Target, an ArpU family phage transcriptional regulator from Clostridium: MEYVNEAREYLTIYSDLEISKKNLEEQIDTIKAELKLLKNEQQVFNNDFTFNKAFKLKKLENNLKSTKKAIIEISGALNKLSEYEKNILVFYYINGLRNKVLYKELKCSERKFYEDKAYVIRKFAIELFHIMAIA

Starting design, a 66-residue minibinder: NPSPGERETGQLIVDLHELAVKKALRTGKRDDKQHALGMYFLAADPLPRDDPTYIRILAQIKDVFA

A model of the two together, with the target as the first chain:
């Protein structure tokens, strides 16, 4: 069903969200430092440069807020699962483990893995969209 | 409920708006007045209308265009 596919997509992009969060935090810190220097040295700043930096800072803060929200929602839904259920999704979708390495880390058979994954992704989707609905 | 980082950003932009107002009042130039207005919009956007900071920066920008 459509909601299970969407939930799976959130898991596949989770690492990108963490990378994006870090990159946004670094960009925000850089622009804040630039604007603090401009504030302190008043006579050297250009109107257009100052406005464009302030506007970009606000835009980055909004993007960071949205990115943090998504990370919290995905991790929150994962934390509703048992440790084994969580590991199925994390090892497969986030860490990208496959085949014998995956089955060894989970201490399960290939057959059990695919049966459990089918069940756990649906459970995760329910938890995720519940969290998103009350937000 | 803004984060500590969001509050710092808000205060920084308010400070830059107030500097832009001082410059506009000192020079009287149209470009400086328009810049102060742009900074006002960025600074005021997240503020409630009863916030003392909002009331202060509104008065400041009115003085620029008085």
């Amino acid at each position: 069903m459509e909601y299970v596919n969407e939930a799976r997509e959130y898991l596949t992009i989770y690492s990108d969200l963490e990378i994006s969060k870090k990159n946004l935090e670094e960009q925000i810190d850089t622009i804040k430092a630039e604007l603090k220097l401009l504030k302190n040295e008043q006579q050297v700043f250009n109107n257009d440069f100052t406005f464009n930096k302030a506007f970009k800072l606000k835009k980055l803060e909004n993007n960071l807020k949205s990115t943090k929200k998504a990370i919290i929602e995905i991790s929150g839904a994962l934390n509703k699962l048992s440790e084994y259920e969580k590991n199925i999704l994390v090892f497969y979708y986030i860490n990208g483990l496959r085949n014998k390495v995956l089955y060894k880390e989970l201490k399960c058979s290939e057959r059990k893995f695919y049966e459990d994954k089918a069940y756990v992704i649906r459970k995760f989707a329910i938890e995720l969209f519940h969290i998103m609905a009350i937000a | 409920n803004p984060s500590p980082g969001e509050r710092e950003t808000g205060q920084l932009i308010v400070d830059l708006h107030e500097l832009a107002v001082k410059k506009a009042l000192r020079t009287g130039k149209r470009d400086d007045k328009q810049h102060a207005l742009g900074m006002y919009f960025l600074a005021a956007d997240p503020l409630p209308r009863d916030d003392p900071t909002y009331i202060r920066i509104l008065a400041q920008i009115k003085d620029v265009f008085a």

The site spans target residues Lys32 to Lys68 and is mostly helical, with a loop around Gln42. Lysines border a nonpolar surface that includes the target's Leu35, Phe51, Ala54 and Phe55, and the binder meets it with helices 1 and 2. All structures and binding effects here come from computation, not measurement. Mutations are always in the binder, and each variant is compared with the working design, the best one so far.

The first variant changes threonine 9 to histidine. In helix 1, Thr9 rests against target Leu57 and Glu61 and hydrogen-bonds to the latter. After this mutation, predicted affinity is far lower, and no reliable complex emerges. The ring may be too bulky for a spot that suits a small hydroxyl side chain.

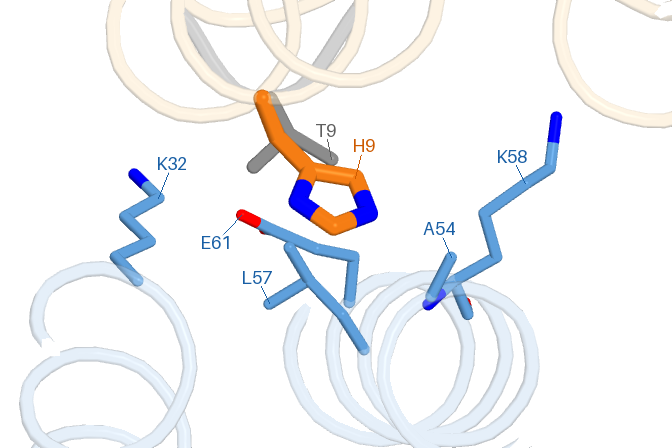
Threonine 9 to histidine, overlaid on the earlier pose near target Leu57 and Glu61, with the old side chain gray, the new one orange and target residues blue. In every panel, a dashed line is a polar contact in that particular model; some don't hold up in repeat predictions, and the text doesn't count them.

Glycine 38 to proline alters a helix 2 residue that grazes target Phe51. Bearing this mutation, the binder is predicted to bind far less strongly. Pro38 packs against target Phe51 and binder Glu6 gains a salt bridge to target Lys65, but binder Lys23, Asp32 and His35 lose their hydrogen bonds to target Asn47. Proline probably distorts the helix.

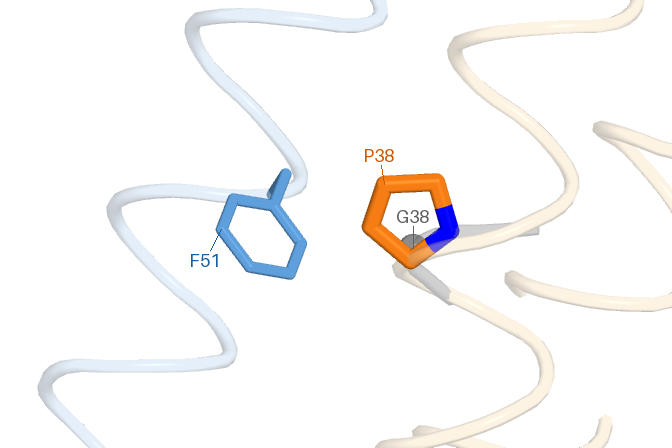
Glycine 38 to proline beside target Phe51.

Next come glutamate 6 to phenylalanine, aspartate 31 to glutamate and methionine 39 to tyrosine. Glu6 skims target Glu61 and Lys65, Asp31 skims target Asn47, and Met39 lies against target Phe51 and Ala54. With these in place, the binder is expected to bind far worse. Its placement becomes uncertain. Tyr39 might crowd the nonpolar patch, but its effect is not isolated.

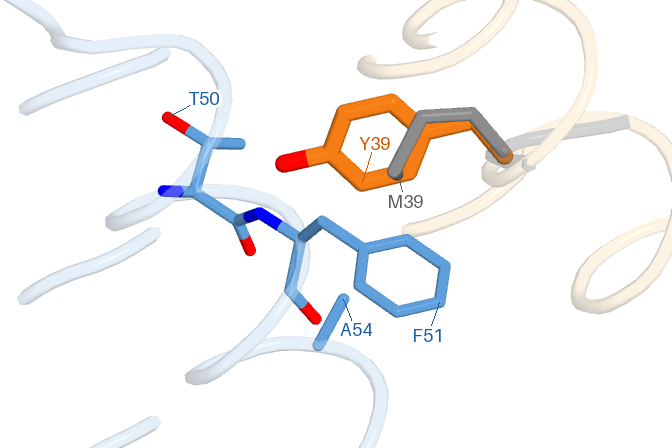
Methionine 39 to tyrosine, overlaid near target Thr50, Phe51 and Ala54.

A helix 1 variant combines glutamate 8 to aspartate, leucine 16 to methionine and leucine 19 to phenylalanine. Glu8 forms salt bridges with target Lys32 and Lys36, while the leucines together cover target Leu35, Lys39 and Gln42. Once these are introduced, the design becomes a far weaker binder in the model, with no dependable pose. Shorter reach to the lysines or altered packing could be responsible.

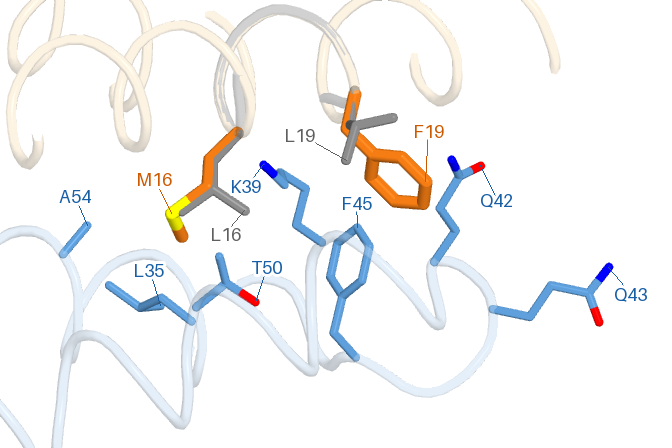
Leucine 16 to methionine and leucine 19 to phenylalanine, overlaid near target Leu35, Lys39 and Gln42.

Glutamate 8 to aspartate is then combined with leucine 12 to alanine and leucine 42 to alanine. Beside the Glu8 salt bridges, Leu12 contacts target Lys32, Leu35 and Lys36, while Leu42 contacts target Phe51, Ala54, Phe55 and Lys58. These mutations within the binding region strongly disfavor predicted binding. No clear complex results, plausibly because the alanines strip nonpolar contact from both helices.

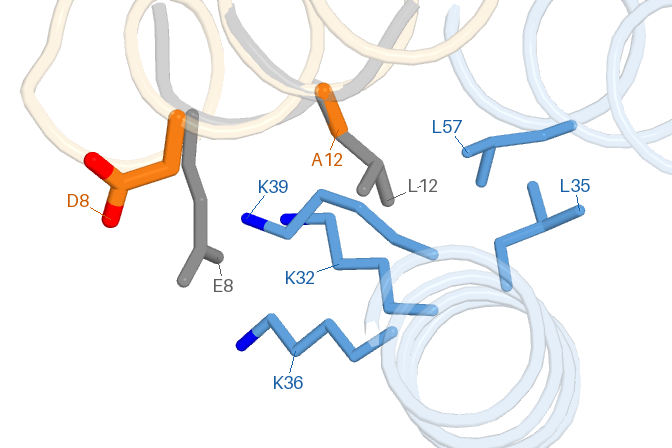
Leucine 12 to alanine and glutamate 8 to aspartate, overlaid near target Lys32, Leu35 and Lys36.

Another variant takes glutamate 6 to tyrosine, leucine 12 to isoleucine and aspartate 32 to proline. Glu6 is peripheral, Leu12 sits against target Leu35 and nearby lysines, and Asp32 hydrogen-bonds to target Asn47. This variant's computed affinity, compared with the working design's, is far lower, and its pose is unresolved. Proline cannot keep the side-chain hydrogen bond, though any of the three could contribute.

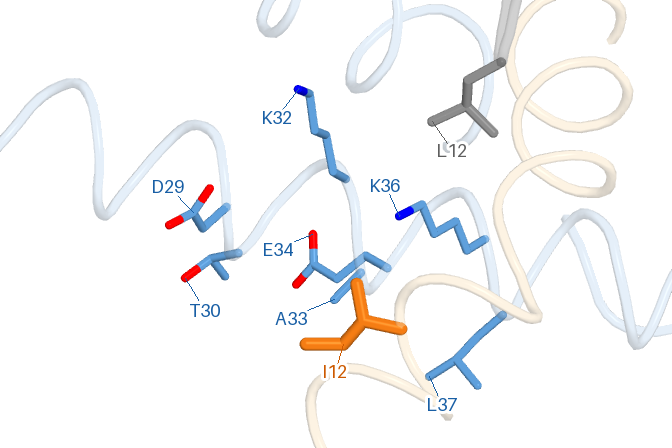
Leucine 12 to isoleucine, overlaid near target Lys32, Ala33 and Lys36.

Glycine 5 to glutamate, leucine 19 to threonine and leucine 42 to tryptophan come together. The Gly5 backbone hydrogen-bonds to target Lys32, Leu19 meets target Lys39 and Gln42, and Leu42 covers the patch around target Phe51. After these mutations, predicted affinity is much lower, without a trustworthy pose. Tryptophan may overfill the patch, although the cause cannot be singled out.

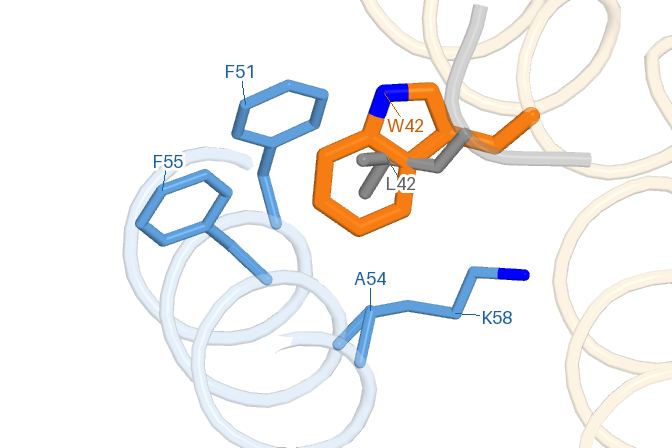
Leucine 42 to tryptophan with target Phe51, Ala54, Phe55 and Lys58.

Aspartate 15 to glutamate lengthens a helix 1 residue that lies against target Lys39 and forms a salt bridge with it. Bearing this mutation, the binder has about the same predicted strength, and the working design stands. Glu15 keeps both interactions, suggesting that the flexible lysine accommodates either acid.

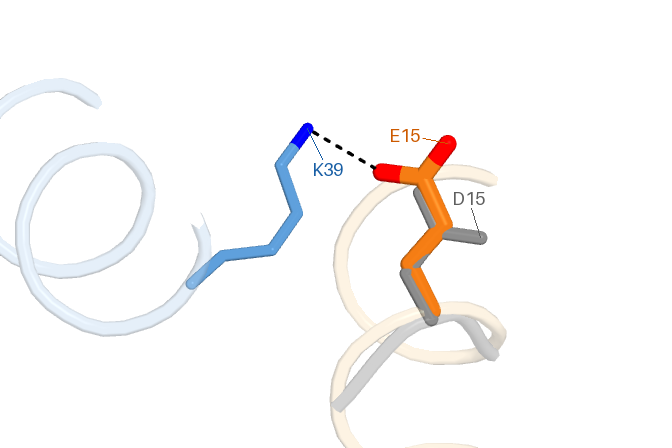
Aspartate 15 to glutamate beside target Lys39.

Aspartate 45 to glutamate makes the same exchange in helix 2, at a salt bridge with target Lys58. With it in place, the binder is predicted to bind better, and this becomes the working design. Glu45 keeps the bridge and adds no new contact. Its extra reach may allow a more comfortable geometry.

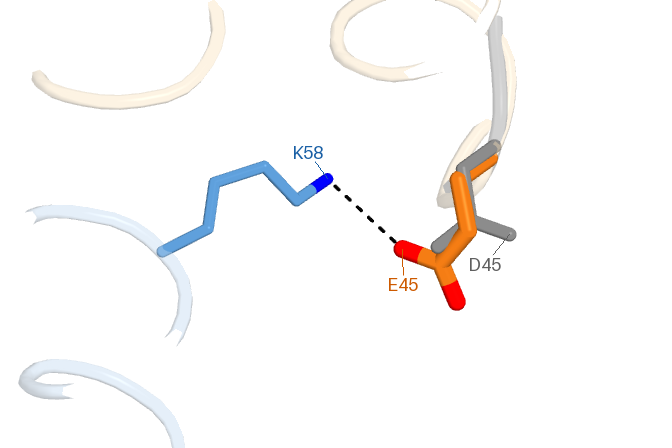
Aspartate 45 to glutamate beside target Lys58.

Lysine 62 to arginine affects a helix 3 position with no lasting target contact. Once it is introduced, the design becomes a far weaker binder by prediction. Arg62 also stays clear of the target, so the contacts do not explain the drop.

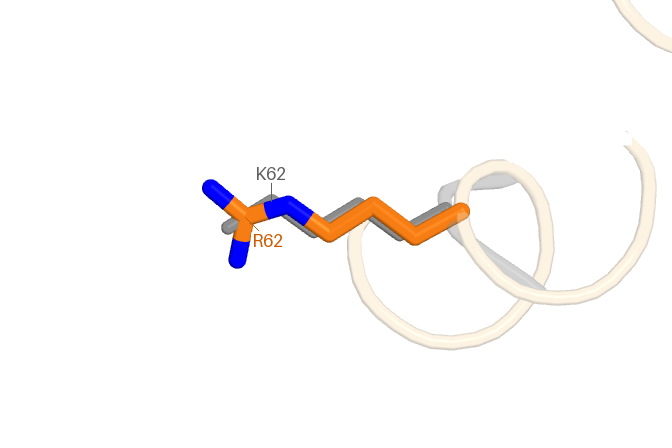
Lysine 62 to arginine, with no target residue close enough to draw.

Aspartate 15 to glutamate, at the salt bridge with target Lys39, is now tried alongside binder Glu45. The mutation has a roughly neutral influence on predicted binding and is not kept. The bridge persists, although binder Leu19 loses contact with target Gln42. Charge seems to matter more than length here.

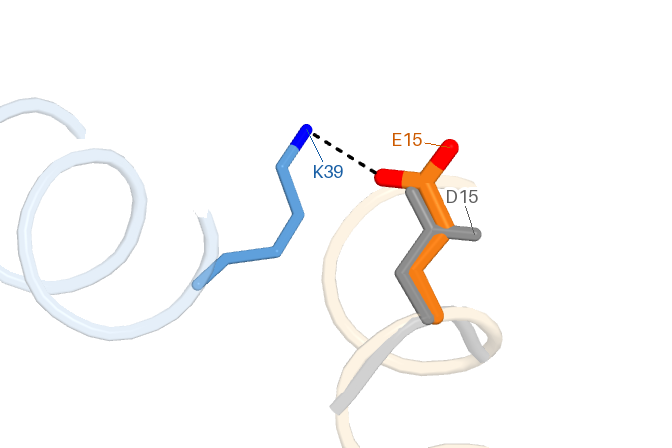
Aspartate 15 to glutamate with target Lys39.

Glutamate 6 to proline changes a residue early in helix 1 that only brushes target Glu61 and Lys65. The variant's modelled affinity is far below the working design's, and no settled pose appears. With so little contact to lose, a backbone disturbance is a plausible cause.

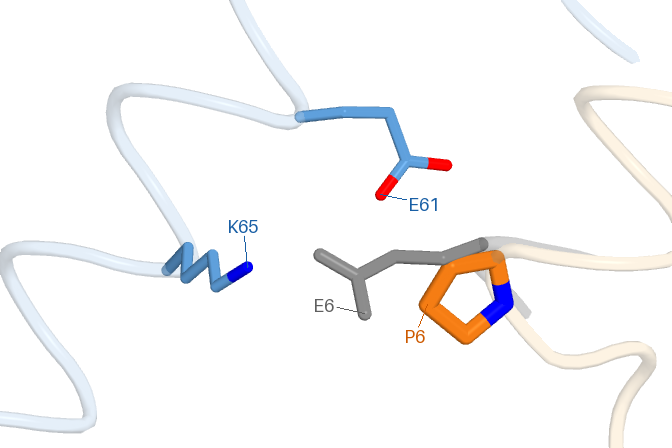
Glutamate 6 to proline, overlaid near target Glu61 and Lys65.

Leucine 58 to aspartate puts a charge in helix 3, where Leu58 makes no consistent target contact. After this mutation, predicted affinity is higher, and the variant becomes the working design. Asp58 does not engage the target either, leaving the gain unexplained by contacts. Distant attraction to the lysine-rich site is one possibility.

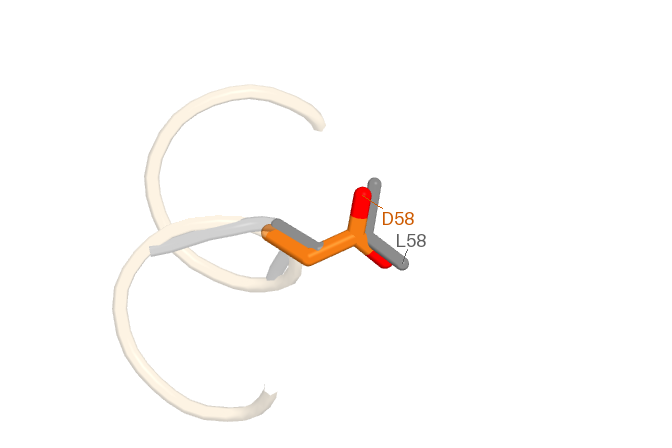
Leucine 58 to aspartate, with no target residue close enough to draw.

The next variant combines glycine 10 to asparagine, leucine 16 to valine and histidine 35 to leucine. Gly10 has no regular partner, Leu16 touches target Leu35 and Lys39, and His35 lies against target Asn47, Thr50 and Phe51, hydrogen-bonding to that asparagine's backbone. Bearing these mutations, the binder is predicted to bind more strongly, and all three are carried forward.

Binder Leu35 keeps the histidine's packing without its hydrogen bond, while Asn10 and Val16 touch the target only lightly. Binder Lys23 gains a hydrogen bond to the target Val44 backbone, and the binder Asp31 backbone gains one to target Asn47. Binder Leu19 leaves target Lys39, and binder Glu6 no longer sits close to the like charge of target Glu61. Leucine may suit the surface at target Phe51 better, but the credit belongs to the set.

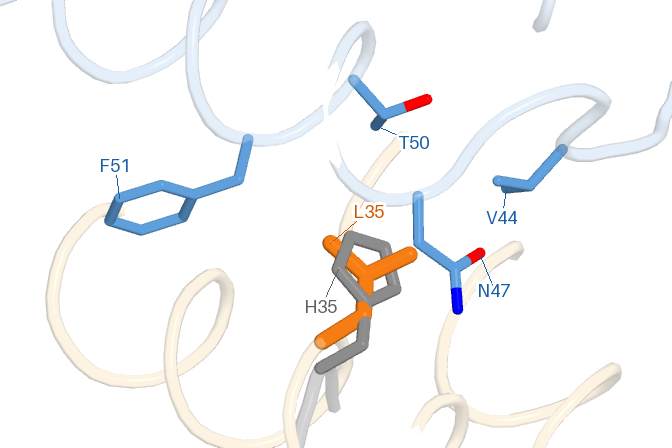
Histidine 35 to leucine with target Val44, Asn47, Thr50 and Phe51.

Leucine 19 to alanine trims a side chain now resting on target Leu38 and Gln42. With it in place, the binder is expected to bind worse. Ala19 only grazes target Lys39, and binder Lys23 loses its hydrogen bonds to target Val44 and Asn47, although binder Glu6 gains a salt bridge to target Lys65. The leucine probably steadies helix 1 against the target's loop.

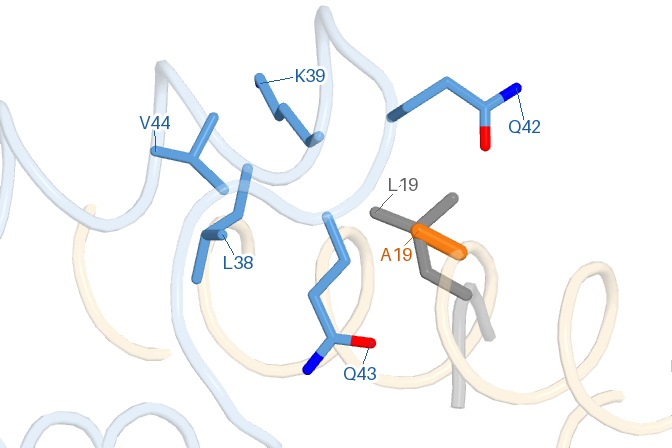
Leucine 19 to alanine with target Leu38, Lys39 and Gln42.

Leucine 12 to glycine removes the side chain lying among target Lys32, Leu35 and Lys36. Once it is introduced, the design becomes a far weaker binder in the model and cannot be placed reliably. Glycine likely leaves a cavity and loosens the helix.

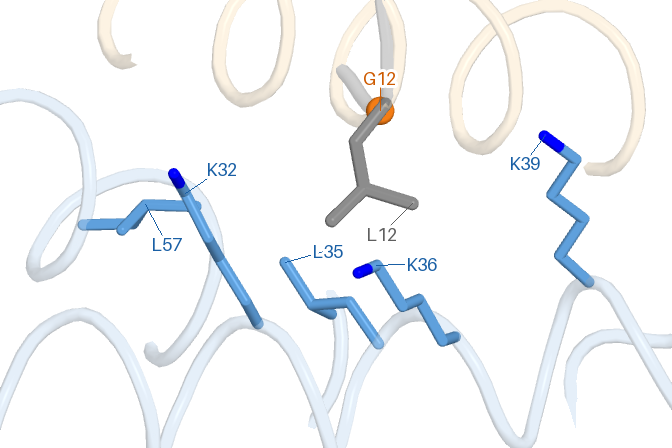
Leucine 12 to glycine, overlaid near target Lys32, Leu35 and Lys36.

The best design, predicted to bind far better than the start, carries Asn10, Val16, Leu35, Glu45 and Asp58: NPSPGERETNQLIVDVHELAVKKALRTGKRDDKQLALGMYFLAAEPLPRDDPTYIRIDAQIKDVFA

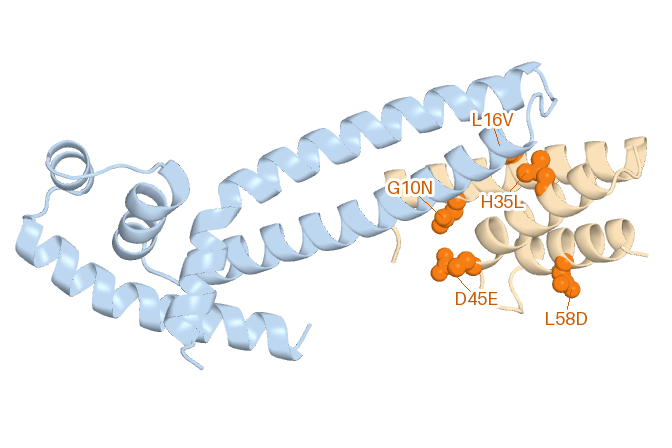
The final complex, with the target pale blue, the binder pale orange and side chains that differ from the start as orange spheres.

The predictions favor a nonpolar binder face edged with acids. Binder Leu12 and Leu19 cover target Leu35 and Leu38, while binder Ile13, Leu35, Met39 and Leu42 cover the surface around target Phe51 and Ala54. The target's lysines are met by binder Glu8, either acid at position 15, and preferably glutamate at 45. A small Thr9 suits target Glu61, and binder Lys23, Asp31 and Asp32 supply hydrogen bonds to target Asn47.

In the binder, the predictions argue against proline at 6 or 38, histidine at 9, and cutting back Leu12 or Leu19. Away from the interface they prefer aspartate to leucine at 58 and lysine to arginine at 62, for reasons the contacts do not reveal.